Editing a minibinder against PulF

The target is the type II secretory pathway component PulF from Rhodobacterales.

Target sequence: MTEEKKPKRPQQVFTLVIEVGRCAGDGLPKGATGAALMCYASGVDEAEAVRETVALLKTADMAPLDVSGYGTLEERLANGDEIDAEERALMQRALAENSVVVAQVTPFYD

Starting binder sequence: MKEDFSKEVMLNIFEKILEYLKAKRENNPDEKLSRTFMIGGIPVGSGESLDEGVEKAEKNLEEFKKLLEQ

Predicted complex (target, then binder):
């Protein structure tokens, strides 16, 4: 077994907004039609970050419907985004720990 | 009202992931963890093994619940 599968290429942290619908057990408030989840996910590319985030949400009995990618930390800074200390700390932890972070949930209502 | 629902939804996500990890631990407690998940900045599945990750997450869950109840 060659189990030491550490990433050989640089990992980056991606900002993703995942739209979810309703599903039994999803924990969303009564009356909500779905939600937007702000996530930070590490990956060698966006496809990996998205795959891992969607898998996490499905494991949590949520129903992902759509993904909006907002780029890496570097790309967001280059676009002039202001990233406050709390958000930056979460993104840095996601990268350092090879993690997926669910940072914020915003329910939708009709 | 927009604030408290976010934390309650995140707690639900945390609990669901923890239950998933507990089910996996019954099969192979020494399985190495390759990725951490964080819900609202609180880790679930951190550590070098699945058994360690579940143990830490159970402690973190209690802290999460206390923050919600004030």
């Amino acid at each position: 077994m060659t189990e030491e599968k550490k990433p050989k290429r640089p990992q980056q942290v991606f900002t993703l907004v995942i739209e979810v619908g309703r599903c039994a057990g999803d924990g969303l408030p009564k009356g909500a039609t779905g939600a937007a989840l702000m996530c930070y996910a590490s990956g060698v590319d966006e496809a990996e970050a998205v795959r891992e985030t969607v898998a996490l949400l499905k494991t949590a009995d949520m129903a992902p419907l759509d993904v909006s990618g907002y780029g890496t930390l570097e790309e967001r800074l280059a676009n002039g985004d202001e990233i406050d200390a709390e958000e930056r700390a979460l993104m840095q932890r996601a990268l350092a720990e090879n993690s997926v972070v669910v940072a914020q949930v915003t329910p939708f209502y009709d | 009202m927009k604030e408290d629902f976010s934390k309650e939804v995140m707690l639900n996500i945390f609990e669901k992931i923890l239950e998933y990890l507990k089910a996996k631990r019954e099969n192979n407690p020494d399985e190495k963890l390759s990725r951490t998940f964080m819900i609202g900045g609180i880790p679930v599945g951190s550590g070098e093994s699945l058994d360690e990750g579940v143990e830490k997450a159970e402690k973190n869950l209690e802290e999460f619940k206390k923050l919600l109840e004030q």

Every structure and binding effect described here is computed rather than measured.

Problem: What does N12->H + E69->T do to the starting binder?

Solution: Predicted binding is essentially unchanged, so the start remains the incumbent, or best design so far. In the binder's first helix, N12 hydrogen-bonds to the backbone of target loop residues G25 and D26. Histidine keeps these bonds and also reaches the backbone of target A60, while binder M10 settles against target A103, Q104 and V105, all without evident benefit. Binder position 69, in the second helix, makes no lasting contact.

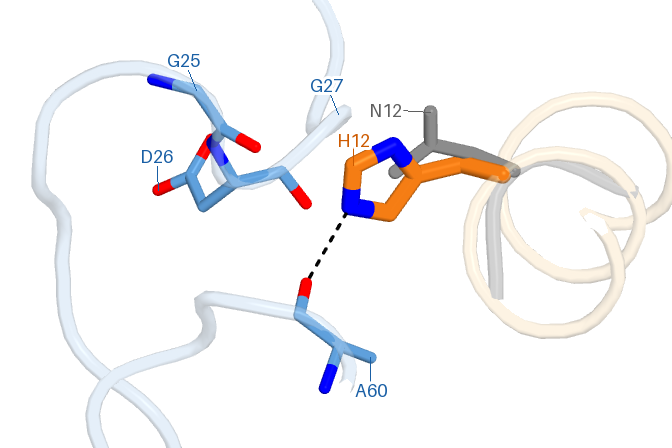
N12->H, with the old side chain in gray, the new one in orange, and target G25, D26, G27 and A60 in blue. Dashes in these pictures mark polar contacts in a single prediction; the discussion ignores those that don't recur across predictions.

Problem: How does K2->P + K7->D, early in the first helix, fare?

Solution: Predicted affinity rises, and this mutant becomes the incumbent. Neither position holds the target before or after. Binder M10 gains packing on target A103 through V105 while a few other contacts lapse, but the previous mutant gains that packing too, so contacts do not explain the result. Proline and aspartate may suit the beginning of a helix better than lysines do.

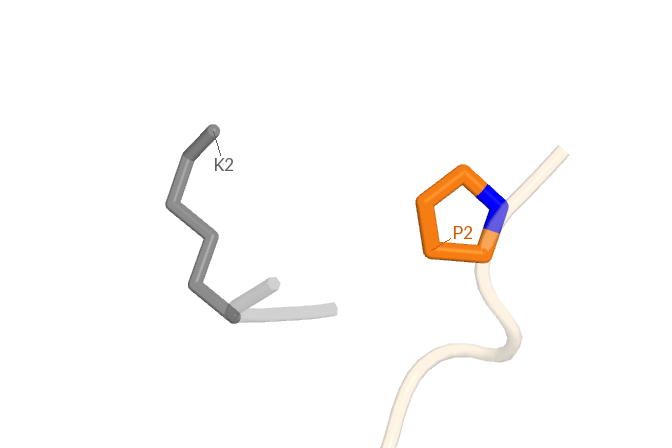
K2->P, with the old binder laid onto the new pose and no target residue near enough to draw.

Problem: What follows from F5->M + K16->E?

Solution: The mutant is far less likely to bind, by the model, and cannot be placed reliably on the target. In the incumbent, F5 rests on target P29 and P107, and K16 forms a salt bridge with target D61. Glutamate would set one negative charge against another, a plausible cause, although the loss of the aromatic ring may contribute.

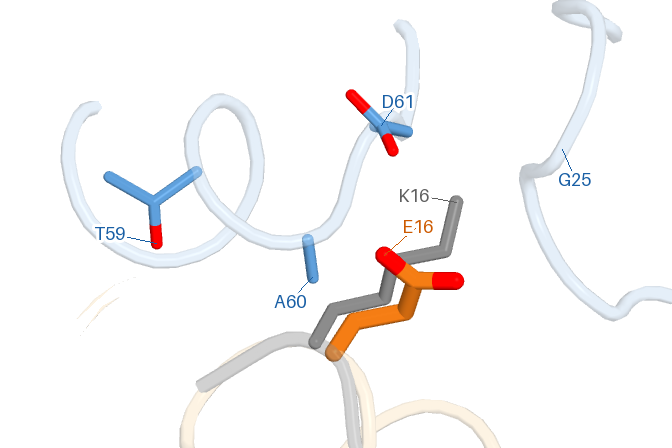
K16->E beside target G25, T59, A60 and D61.

Problem: How does V9->W + F37->Y compare with the incumbent?

Solution: It ranks worse. Binder V9 touches target L28 and V105, whereas tryptophan also reaches target G27, L37, M62 and V102. It bonds to the backbone of target D26 as binder N12 loses that bond, so the large ring may be displacing a neighbour. On the binder's first strand, either ring at 37 lies against target L56.

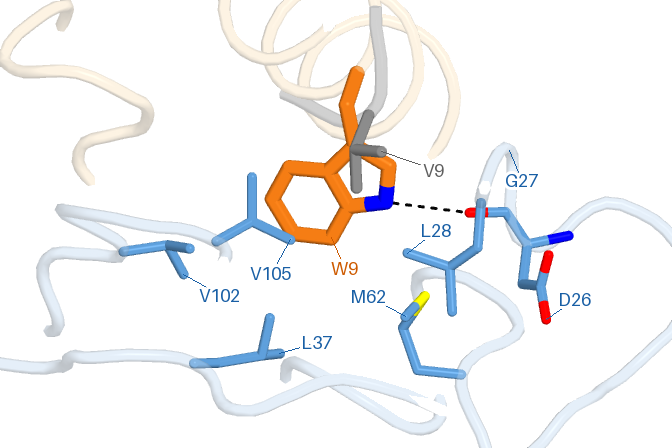
V9->W among target D26, G27, L28, L37, M62, V102 and V105.

Problem: What is the effect of N12->H + T36->V?

Solution: Predicted binding is reduced. H12 again adds a bond to target A60, while binder K16 loses its bond to target G25. In the binder's first strand, T36 pairs backbone to backbone with target N98 and V100; valine touches target S99 but keeps only the V100 pairing. Looser strand pairing may be the cost, though neither edit is tested alone.

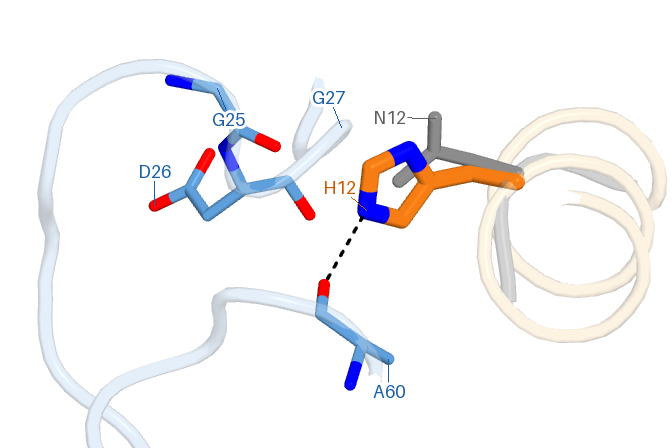
N12->H near target G25, D26, G27 and A60.

Problem: Where does I17->L + M38->V rank?

Solution: It ranks worse than the incumbent. Binder residue 17, in the first helix, still meets target L56 and T59. Strand residue 38 still lies on target R93 and V101, with its backbone bonded to target V100 and V102. The partners stay the same and leave the decline unexplained.

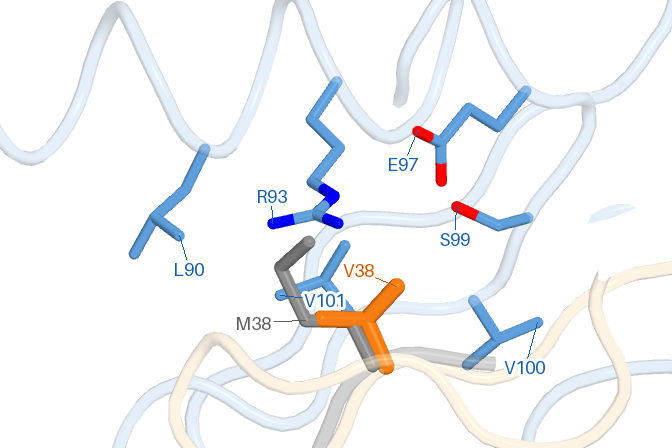
M38->V with target R93, V100, V101 and their neighbours.

Problem: What happens with N12->H + P43->E?

Solution: Predicted affinity holds about level, and the incumbent stays. H12 adds its bond to target A60 as binder K16 releases target G25. On the binder's second strand, P43 only grazes target R93, while glutamate forms a salt bridge with it. The new charge also sits near target E97, so repulsion may offset the attraction.

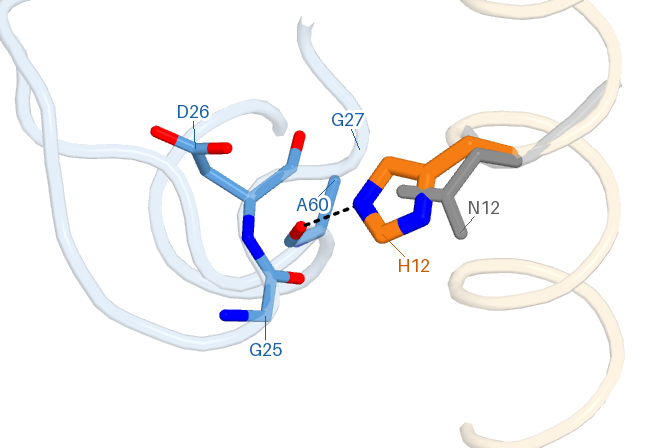
N12->H alongside target G25, D26, G27 and A60.

Problem: How does the binder respond to F5->D + N12->H?

Solution: Predicted binding is improved, and both edits join P2 and D7 in the incumbent. D5 keeps contact with target P29, gives up target P107 and hydrogen-bonds to target Y109, a suitable partner for a carboxylate. H12 repeats its earlier contacts, and binder V9 now touches target P29. Since no earlier H12 mutant improves, D5 or the combination is the likelier cause.

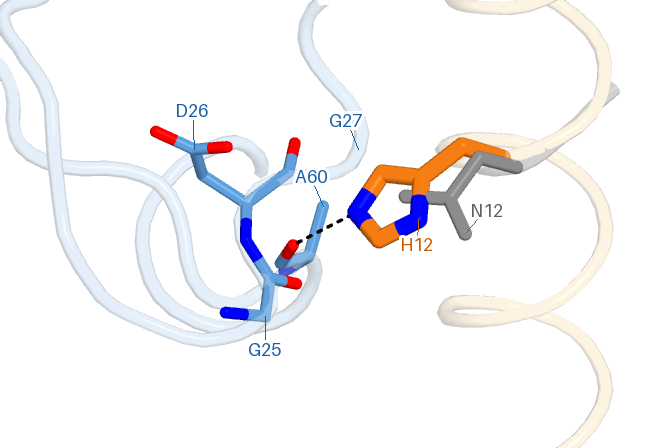
N12->H facing target G25, D26, G27 and A60.

Problem: What does S6->A + M38->Y do?

Solution: Predicted affinity falls. In the incumbent's first helix, S6 hydrogen-bonds to the backbone of target V105; alanine, lacking the hydroxyl, merely rests against that residue. Y38 preserves the strand pairing and adds contact with target S99 and a hydrogen bond to target E97, but binder M10 loses target V102. Either edit could be responsible.

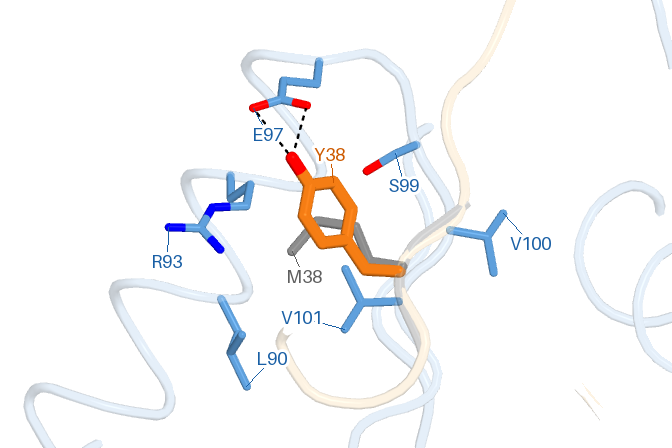
M38->Y near target R93, E97, S99 and V101.

Problem: How does M38->Y + K56->N fare?

Solution: This mutant ranks worse. Y38 again bonds to target E97, while binder M10 leaves target V102, and binder S34 and R35 lose hydrogen bonds to target N98 and S42, respectively. Binder position 56, in the second helix, has no stable target partner, so suspicion falls on the tyrosine, whose bulk may disturb the surrounding fit.

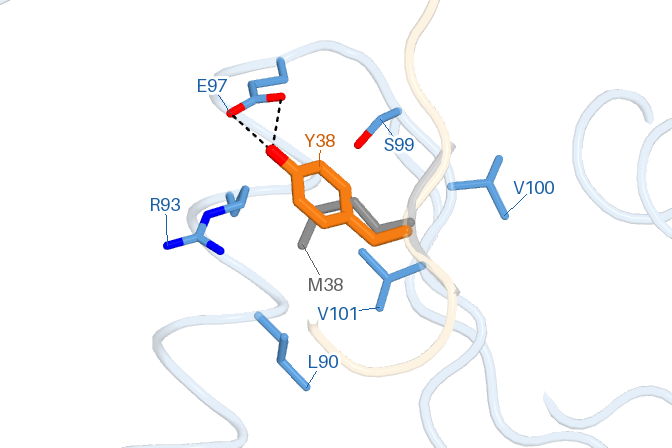
M38->Y against target R93, E97 and V101.

Problem: What comes of the adjacent edits F37->Y + M38->Y?

Solution: By the model, the mutant is less likely to bind. Y37 keeps target L56 and adds target V100, with no hydrogen bond to the target from its hydroxyl. Y38 bonds to target E97, but binder M10 again loses target V102, and binder T36 unpairs from target N98. The recurring decline suggests that flexible methionine fits position 38 better.

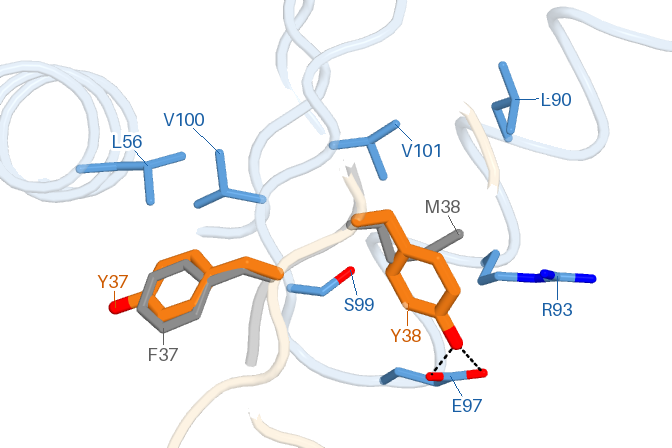
F37->Y + M38->Y with target L56, R93, E97, V100 and V101.

Problem: How does M10->L + M38->Y compare?

Solution: Predicted affinity falls steeply. From the first helix, M10 lies along the target strand from V102 to V105, whereas the shorter, branched leucine meets only V105. Y38 bonds to target E97 as before, and binder T36 again loses target N98. The drop exceeds that of the other Y38 mutants, perhaps because the edits are poorly tolerated together; it does not show what leucine does alone.

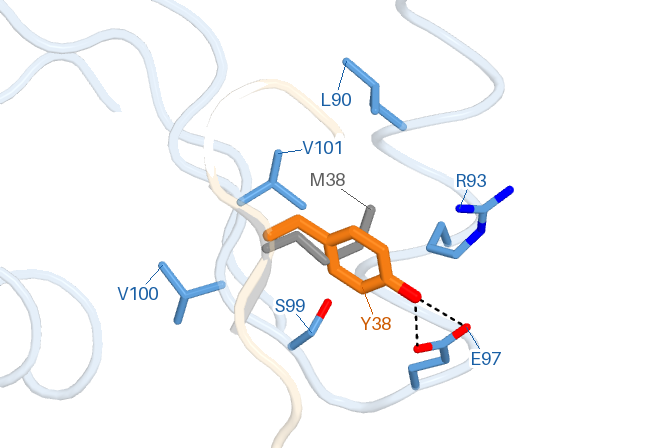
M38->Y beside target R93, E97, S99 and V101.

Problem: What results from M10->N + P43->A?

Solution: Predicted binding is greatly reduced. N10 only brushes target V102 and V105, and A43 gives up proline's faint contact with target R93. A small polar amide is probably a poor match for those valines, although removing the proline could also alter the binder's second strand.

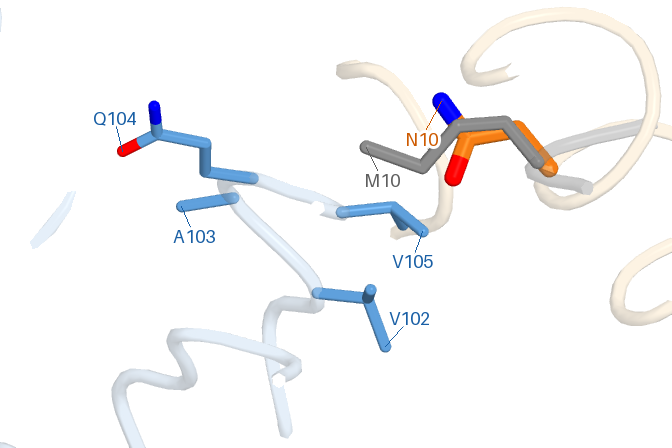
M10->N opposite target V102, A103, Q104 and V105.

Problem: Where does R35->N + M38->T rank?

Solution: It ranks far worse. From a binder loop, R35 forms salt bridges with target E48 and E52 and hydrogen bonds with target S42 and N98. Short, neutral asparagine loses this network, and binder S34 and T36 also let go of target N98. T38 retains methionine's partners, which points toward the lost arginine, though threonine may share the blame.

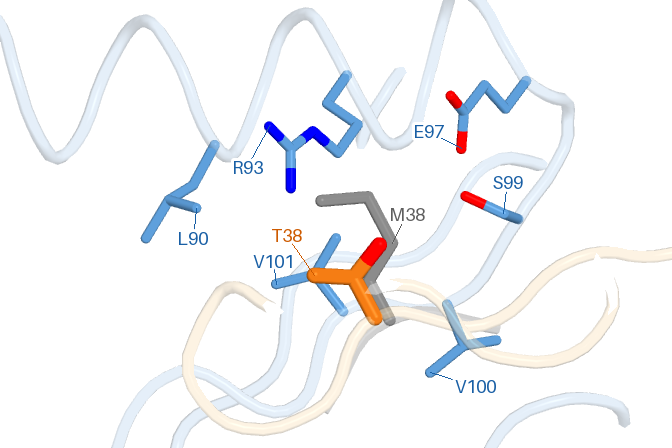
M38->T near target R93, V100 and V101.

Problem: What is the effect of M10->R + Y20->I?

Solution: The mutant is much less likely to bind, by the model. R10 touches target V102 and bonds to the backbone of target A103, but no longer covers target Q104 and V105. Farther along the helix, I20 meets target T59 as tyrosine does. Binder R35 also loses its salt bridge to target E48. A charge at 10 may suit this largely nonpolar patch poorly, but the edits are not separated.

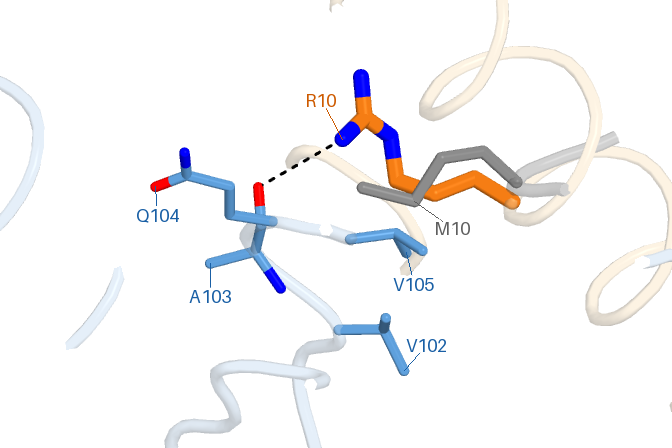
M10->R along target V102, A103, Q104 and V105.

Problem: What happens with S6->V + I39->W?

Solution: Predicted affinity falls sharply. V6 trades serine's hydrogen bond to target V105 for nonpolar contact. In the first strand, W39 reaches only target V102, just as isoleucine does, while binder M10 loses target V102 and Q104. The large ring may crowd the methionine, adding to any cost of the missing bond.

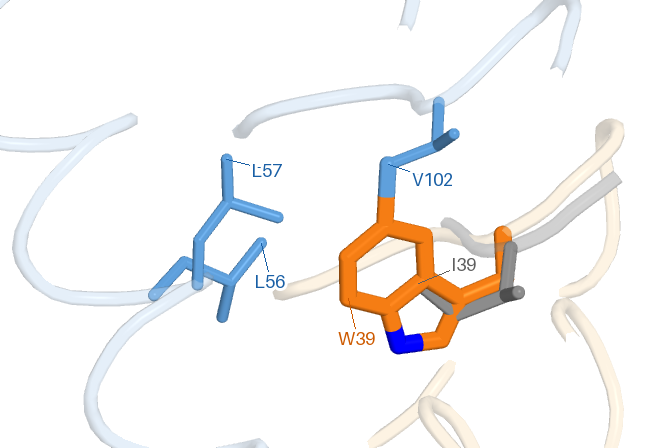
I39->W with target L56, L57 and V102.

Problem: How does D5->E + V9->Y fare?

Solution: Predicted binding is strongly reduced. Despite keeping the charge, E5 loses both target P29 and the bond to target Y109. Y9 gains target P107 but leaves target L28, and binder H12 loses its bonds to target D26 and A60. As with tryptophan, a large ring at 9 may unsettle the fit against this target loop, though the longer acid could matter too.

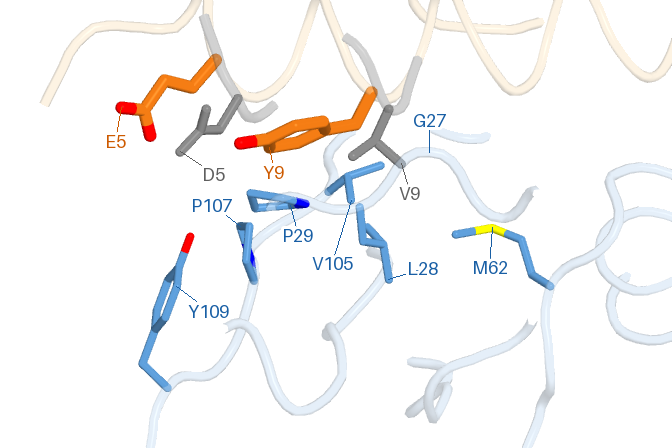
D5->E + V9->Y among target L28, P29, V105, P107 and Y109.

Problem: What follows from S6->A + M10->L?

Solution: Predicted binding is about unchanged, and the incumbent stays. A6 loses the hydrogen bond to target V105, and L10 keeps only that valine among methionine's partners. The contacts do not explain this tolerance. Each edit ranks worse when paired with Y38, which supports the inference that tyrosine is a liability in those mutants.

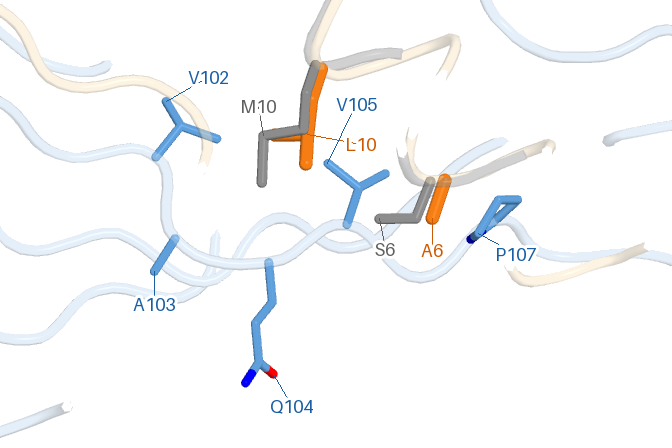
S6->A + M10->L beside target V102, A103, Q104, V105 and P107.

The best design overall carries K2->P + F5->D + K7->D + N12->H. It ranks far better than the start, and its interface is predicted with confidence.

Final binder sequence: MPEDDSDEVMLHIFEKILEYLKAKRENNPDEKLSRTFMIGGIPVGSGESLDEGVEKAEKNLEEFKKLLEQ

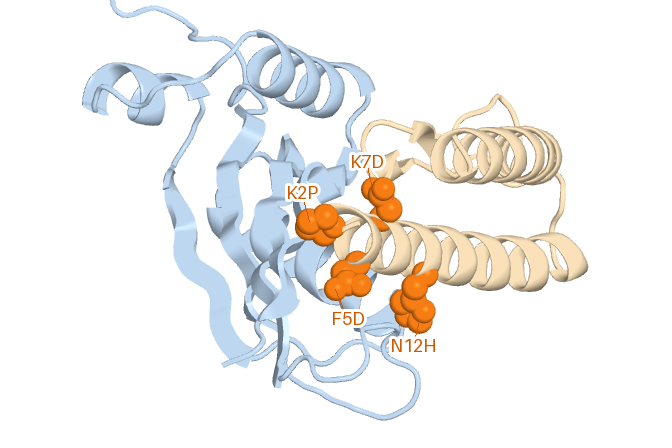
The final complex, with the target in pale blue, the binder in pale orange and the side chains that differ from the start as orange spheres.

Along the binder's first helix, the predictions favor P2 with D7 away from the interface, and D5 with H12 to hydrogen-bond to target Y109 and the backbone of target G25, D26 and A60. They favor a small nonpolar valine at 9, a nonpolar chain at 10 (methionine, or leucine alongside A6), and a positive K16 opposite target D61. Binder I13, I17 and Y20 supply packing across target L56, T59, A60 and M62.

In the binder's loop and first strand, the predictions favor R35 facing target E48 and E52, backbone pairing from T36, M38 and G40 to target N98, V100 and V102, and nonpolar F37, M38 and I39. Because the edits come in pairs, the cautions are inferences: avoid large rings at binder positions 9, 38 and 39, polar or charged residues at 10, an acid at 16, and a short neutral residue at 35. Extra contacts alone are no guarantee of higher predicted affinity.